# Tuning a nanobody against a DUF503 protein

Target, a DUF503 domain-containing protein from Actinomycetota (possibly one domain of it): MRHRPLRLPGSQGRGRDRDLRRARDPTDVGHLHVALRLPACHSLKEKRALIKPILDGARRRYQVAAAEVGYQDKWQRAELGFAAVAGSARHVTDVLQSVERFVWSFPEVEVLETSSGFVDA

Starting binder, a 123-residue nanobody: QVQLVESGGGLVQAGGSLRLSCAASGATRPFDIMTWFRQAPGKEREFVAAVITDGGTTTYLPSVKGRFTISRDNAKNTVYLQMSSLKPEDTAVYYCGGIFLYTSGSGRPKRYWGQGTQVTVSS

Structure prediction before any mutation:
């Protein structure tokens, strides 16, 4: 599938200049879920030291909510959750793409999977 | 169980002010994000304001920025929306929302909504 949300609903051609999302459920809150492996990690203390700069850095640089959301008791796995809030779906998407690139910048973690979307009720 | 209850809505003249409150109960931890949305009759629900609990970062719909202020009371698990310089176009049902980045049993975010409070701004 192509990298971008390609078209407004009801069109399958090229996107237009500014593709406004049809508002239905809240489109202004987006989330990013990242599954990680930490192959060199040997304790929960060491794991927390590795993921804290990722969570704190994301919060400071991109003004997102961030947390470890899964595998809290495993040394070599982590799941991180991030959420962005903005007045537009485009800005939310841009912020979360930046957060994803930021996570990739940490050499001690291996990104296994990412998924993103808008937060449903 | 988690519940959000809004209060403070009512009828106000254009140029007036209201303060909406939203109290959360039943949560075992603070929400990660608290929000206000609004929906006017015949229109789609629209984002108004949000605050990220950690750090306190706020975001606003551009048409309300400078007139509305979202804030939290750390001690009461309550979020507020102070509305000033109200216009007839602000007439809507206002909904409080709360988001957890994860819940027990799920690493995926969960959003809760209140039932809404009516704000009516007369000319």

The site lay across the target's beta strands, where Val29, Ala65, Ala67, Ala83 and Val85 formed a nonpolar surface beside His31 and His33. Loops and a helix carrying Arg59 bordered it. The nanobody met this site with all three CDRs and part of its framework.

Every structure and outcome here came from computational prediction, and none was measured in an experiment. Residues are numbered sequentially along each chain, not by an antibody scheme. All mutations were in the binder, and each design was built on and compared with the best design so far.

## 1. G107V + R108Q + P109M

In CDR3, Gly107 grazed the target's His33 and Val69, Arg108 lay against His33 and hydrogen-bonded to Ser115, and Pro109 rested on His31 and Val119.

The modelled interface deteriorated, and the starting design was kept. Val107 packed on Val69 and Met109 added the target's Ala83 to proline's contacts, but Gln108 found no steady partner. The added nonpolar contact apparently did not pay for the other changes, though no single mutation could be blamed.

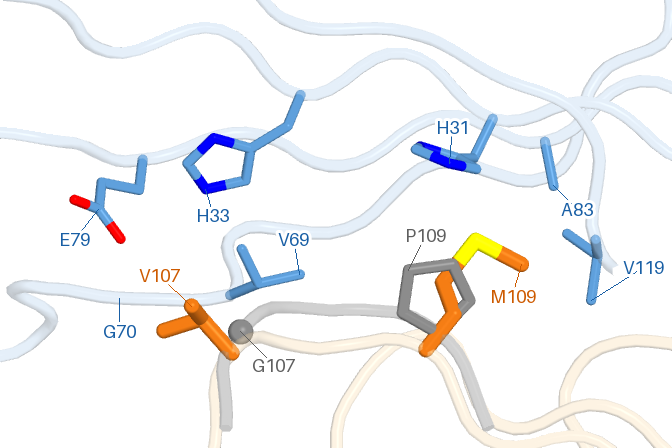
P109M and G107V near target His31, His33, Val69, Ala83 and Val119, with old side chains in gray, new ones in orange and target residues in blue. These views use one predicted model apiece and draw its polar contacts as dashes; the discussion ignores those that don't recur across predictions.

## 2. F31P

Phe31 in CDR1 had no stable contact with the target.

With proline there, the modelled interface improved, and F31P was carried forward. Pro31 made no steady contact either, but the binder's Leu101 gained the target's Gly81 and Phe82, while framework Glu44 left Ala23. Proline restricts the backbone, so it may have helped indirectly by shaping CDR1.

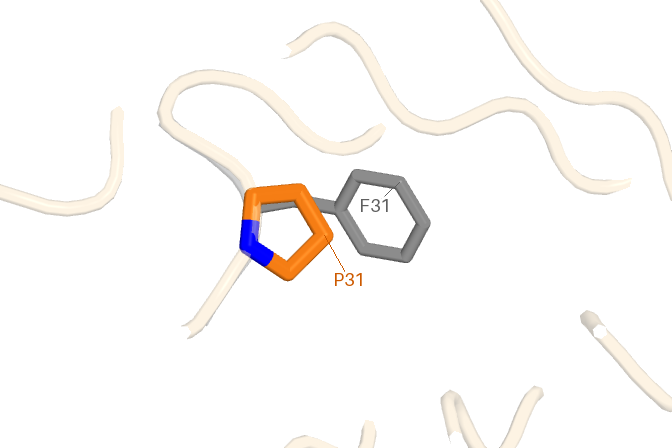
F31P, with no target residue close enough to be drawn.

## 3. T59F + L101H

Thr59 in CDR2 touched the target's Val85 and Ala86. Leu101 in CDR3 covered Ala65 to Ala67 and Gly81 to Ala83.

This pair made the modelled interface deteriorate sharply and was discarded. The nanobody took a different pose, with Phe59 on the target's Pro107 and Glu108, and His101 on its Ser105. A polar histidine probably suited the alanine-rich patch poorly, although the bulky phenylalanine could also have dislodged the binder.

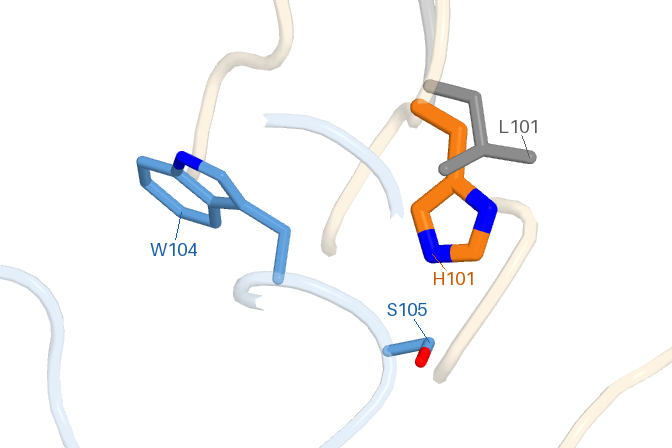
L101H near target Trp104 and Ser105, with the old binder laid onto the new pose.

## 4. L101P

Leu101, seated between the target's Ala65 and Ala83 strands, was now changed alone.

A large deterioration of the modelled interface followed, and leucine stayed. No pose could be predicted with confidence. Proline is nonpolar, but it lacks leucine's reach and constrains the loop, so greasiness alone seemed insufficient here.

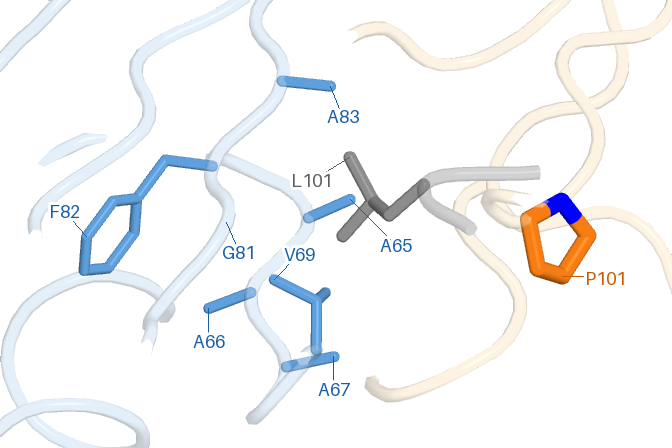
L101P beside target Ala65, Ala67, Phe82 and Ala83.

## 5. L101P + G107R

Proline again replaced Leu101 on the alanine-rich patch, while arginine replaced Gly107, which only brushed the target's His33 and Val69.

The modelled interface deteriorated severely, leaving design 2 in place. There was again no reliable pose. L101P had done this by itself, so the result showed only that Arg107 did not rescue it.

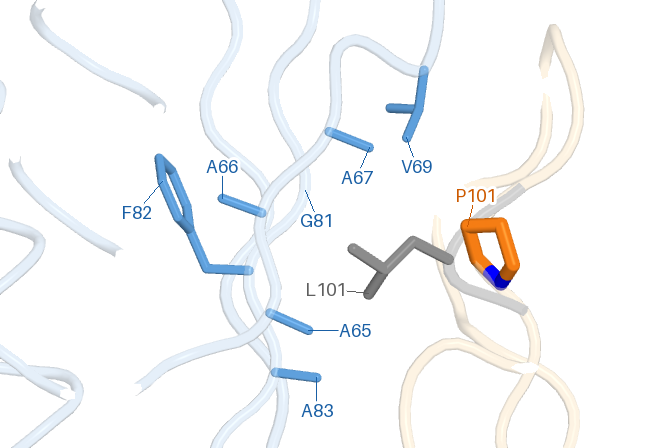
L101P near target Ala65, Ala67, Val69 and Ala83.

## 6. I99L + P109I + R111N

These CDR3 positions faced neighbouring parts of the target. Ile99 contacted Val29 and Val119, Pro109 contacted His31 and Val119, and Arg111 skimmed Val29 and the stretch from Val119 to Ala121.

Together the mutations caused the modelled interface to deteriorate, and they were dropped. The pose shifted, leaving Leu99 and Asn111 on Val119 alone and Ile109 on His31 alone. The binder's Arg108 also stopped packing on His33. Uncovering the hydrophobic Val29 was one plausible cost.

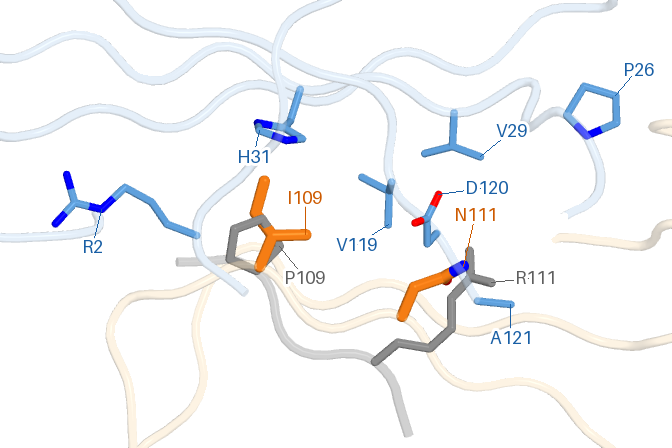
R111N and P109I near target Val29, His31, Val119 and Ala121.

## 7. I99V + R108K + R111F

Ile99 lay on the target's Val29 and Val119, Arg108 packed against and hydrogen-bonded to His33, and Arg111 made only glancing contacts around the two valines.

The modelled interface improved, making this the best design so far. In a shifted pose, Val99 kept Val29, Phe111 packed on both valines, and Lys108 had no steady contact. The binder's Phe47 also gained the target's Ala86 and Gly87, and Ile52 gained Gln63. A nonpolar side chain at 111 plausibly matched the valines better than a charged one, but the credit belonged to the set.

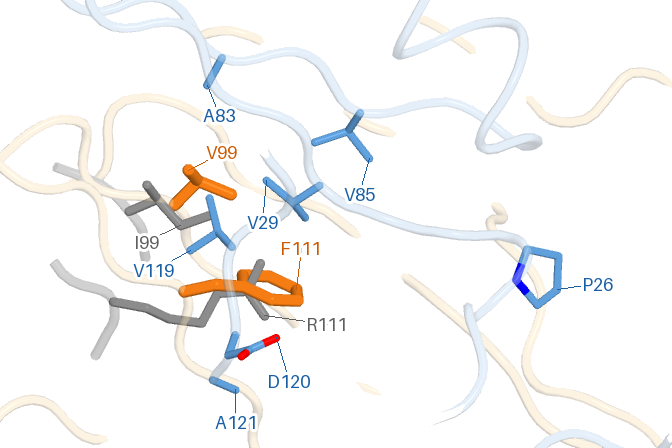
R111F and I99V near target Val29, Val85 and Val119.

## 8. I33D

The binder's Ile33, in CDR1, sat on the target's Ala65, Ala83 and Val85.

Aspartate brought a steep deterioration in the modelled interface and was rejected. The prediction gave no dependable pose. Those target side chains offer a carboxylate neither hydrogen bonds nor a countercharge, so burying it was probably costly.

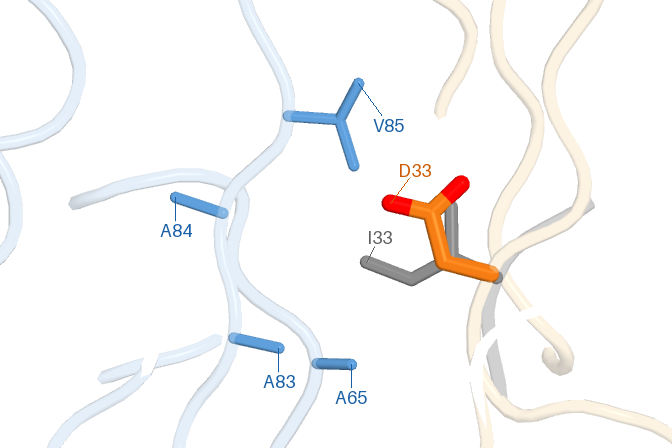
I33D near target Ala65, Ala83 and Val85, with the variant laid onto the earlier design's pose.

## 9. Y102T

Tyr102 in CDR3 leaned on the target's Ala67 and Val69.

The modelled interface deteriorated with threonine, so tyrosine remained. Thr102 only grazed Val69, and the neighbouring Leu101 lost the target's Ala83. The shorter side chain probably could not cover the surface that the ring had.

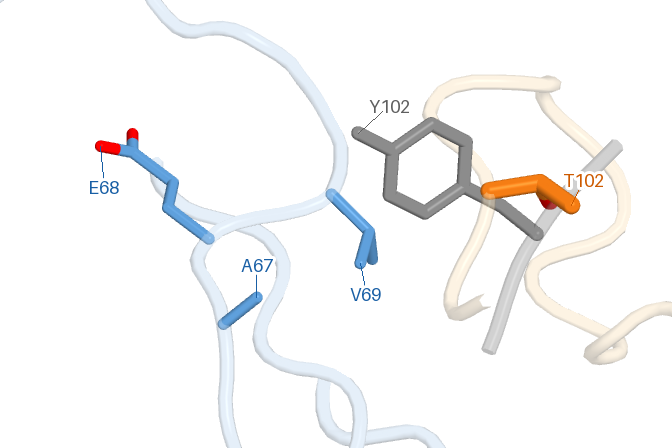
Y102T beside target Ala67, Glu68 and Val69.

## 10. Y102V

The same tyrosine, over the target's Ala67 and Val69, was replaced by valine, which resembles threonine in shape but has no hydroxyl.

Here too the modelled interface deteriorated, and design 7 stood. Val102 made only faint contact with the target's Ala67, Glu68 and Val69. Since polar and nonpolar short side chains both lost ground, size or ring shape seemed to be what mattered.

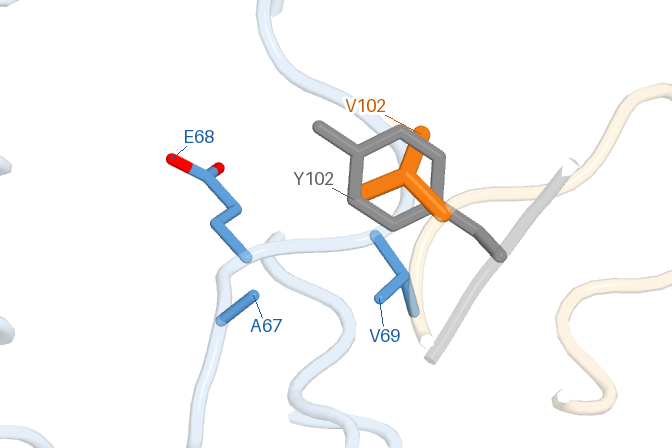
Y102V beside target Ala67, Glu68 and Val69.

## 11. P109I + F111L

Pro109 rested on the target's His31 and Val119, and Phe111 on Val29 and Val119.

The pair improved the modelled interface, and both mutations were carried forward. Ile109 kept proline's partners, while Leu111 touched the valines only lightly. As the pose shifted, Lys108 settled onto His31 and His33 and made a backbone hydrogen bond with His33. In exchange, Leu101 lost Ala66 and Ala67, and Tyr102 lost Val69.

Removing proline may have let CDR3 lie closer along the histidine-bearing strand. P109I had also been part of design 6, however, so any benefit seemed to depend on its neighbours.

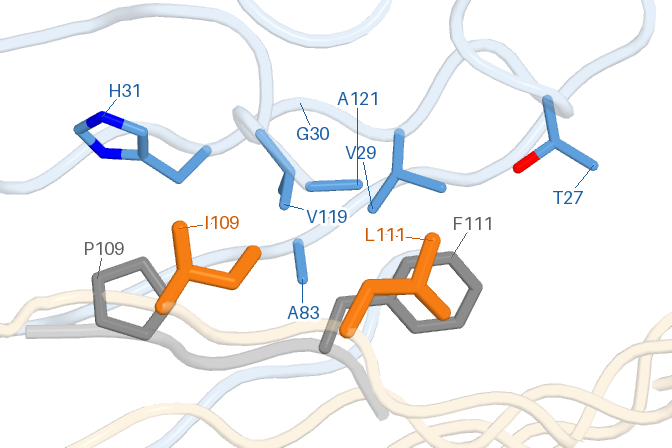
F111L and P109I near target Val29, His31 and Val119.

## 12. D54L

Asp54 in CDR2 packed against the target's Arg59 and formed a salt bridge with it.

The modelled interface was essentially unchanged, and design 11 was retained. The pose moved, and Leu54 still packed on Arg59 without the charge pairing. Either the bridge contributed little, as is common for exposed ones, or nonpolar contact with the arginine made up for it.

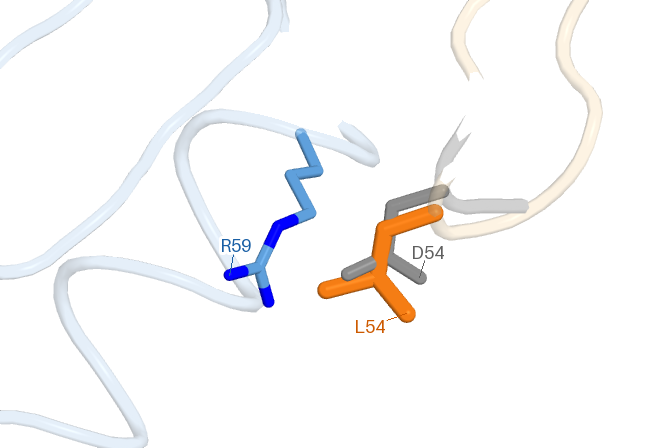
D54L beside target Arg59.

## 13. L101N

Leu101 now lay against the target's Ala65, Gly81, Phe82 and Ala83.

Asparagine made the modelled interface deteriorate drastically and was not kept. No trustworthy pose emerged. Asparagine is close to leucine in size and branching, which suggested that its polar amide was what this patch could not accommodate.

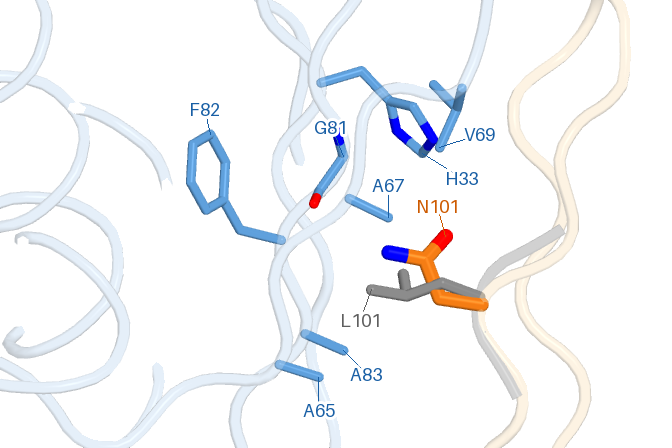
L101N near target Ala65, Gly81, Phe82 and Ala83.

## 14. V99I + I109P + L111R

These mutations restored three starting residues. Beforehand, Val99 touched the target's Val29, Ile109 touched His31 and Val119, and Leu111 brushed both valines.

The modelled interface deteriorated greatly, and the reversions were discarded. Ile99 and Pro109 kept the same partners in a shifted pose. Arg111 formed a salt bridge with the target's Asp28, hydrogen-bonded to the Val119 backbone and packed on Ala121. The binder's Ala50 gained Val85, and Leu101 regained Ala66 and Ala67.

Lys108, however, lost its hold on both histidines. That may have outweighed the gains, but the contacts did not readily explain so large a drop.

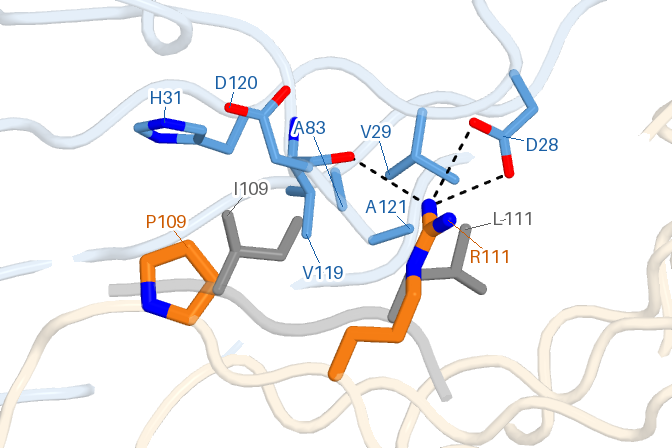
L111R and I109P near target Asp28, His31, Val119 and Ala121.

## 15. I33V + L101Y

The binder's Ile33 and Leu101 shared the target's Ala65 and Ala83. Ile33 also reached Val85, and Leu101 reached Gly81 and Phe82.

The result was a major deterioration of the modelled interface, with no confident placement of the nanobody, and neither mutation was kept. Tyrosine may have been too bulky or valine too short, and the pair could not distinguish these explanations.

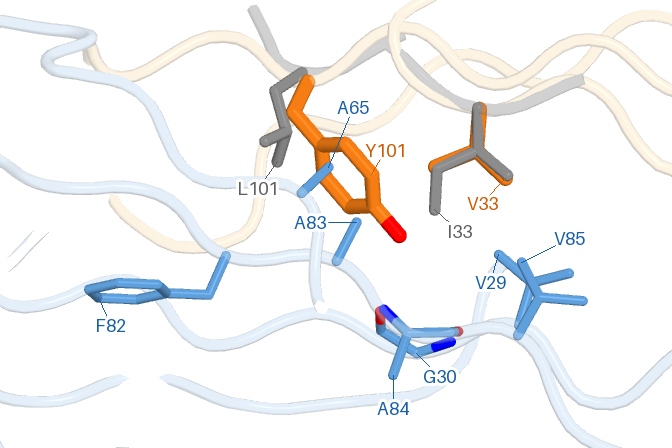
L101Y and I33V near target Ala65, Phe82, Ala83 and Val85, with the variant laid onto the earlier design's pose.

## The resulting nanobody

Design 11 was the best overall, carrying F31P + I99V + R108K + P109I + R111L relative to the start. Its modelled interface was greatly improved and was predicted with confidence.

Final sequence: QVQLVESGGGLVQAGGSLRLSCAASGATRPPDIMTWFRQAPGKEREFVAAVITDGGTTTYLPSVKGRFTISRDNAKNTVYLQMSSLKPEDTAVYYCGGVFLYTSGSGKIKLYWGQGTQVTVSS

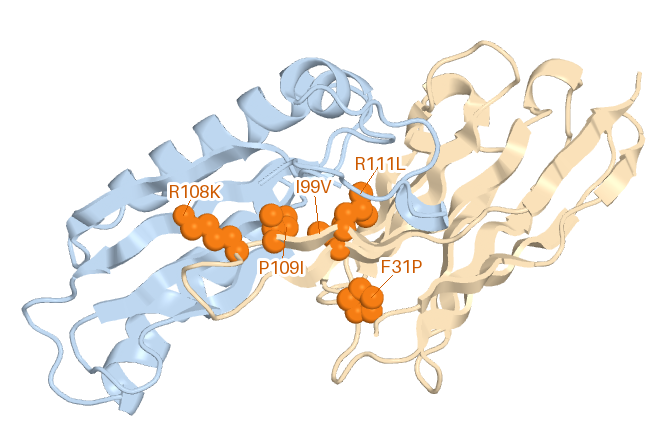
The whole final complex, with the target in pale blue, the binder in pale orange and the side chains that differ from the start as orange spheres.

## What this target wants from a binder

Above all, the predictions favored aliphatic side chains over the target's Ala65, Ala83 and Val85, supplied by the binder's Ile33 and Leu101. Every design that altered either fared far worse. Aspartate at 33 and asparagine or proline at 101 were each enough alone, whereas valine at 33 and histidine or tyrosine at 101 were tried only in combinations.

Along the rest of CDR3, the predictions favored Val99 on the target's Val29, Ile109 on His31 and Val119, a nonpolar residue at 111, and Lys108 against the histidines, with hydrogen bonds to His33 and Ser115. These were supported as a group. Tyrosine was preferred to short side chains at 102, though that was tested before its contacts loosened, and proline helped at binder position 31 without steadily touching the target.

Around this core, the binder's Phe37 and Trp113 met the target's Pro26, Phe47 covered Val85 to Gly87, and Ile52 and Thr57 met Gln63. None of these was varied. Position 54 accepted either aspartate or leucine against Arg59.

The predictions argued against putting charge or polarity on the alanine-rich patch, and against counting on a salt bridge at its edge to improve a design.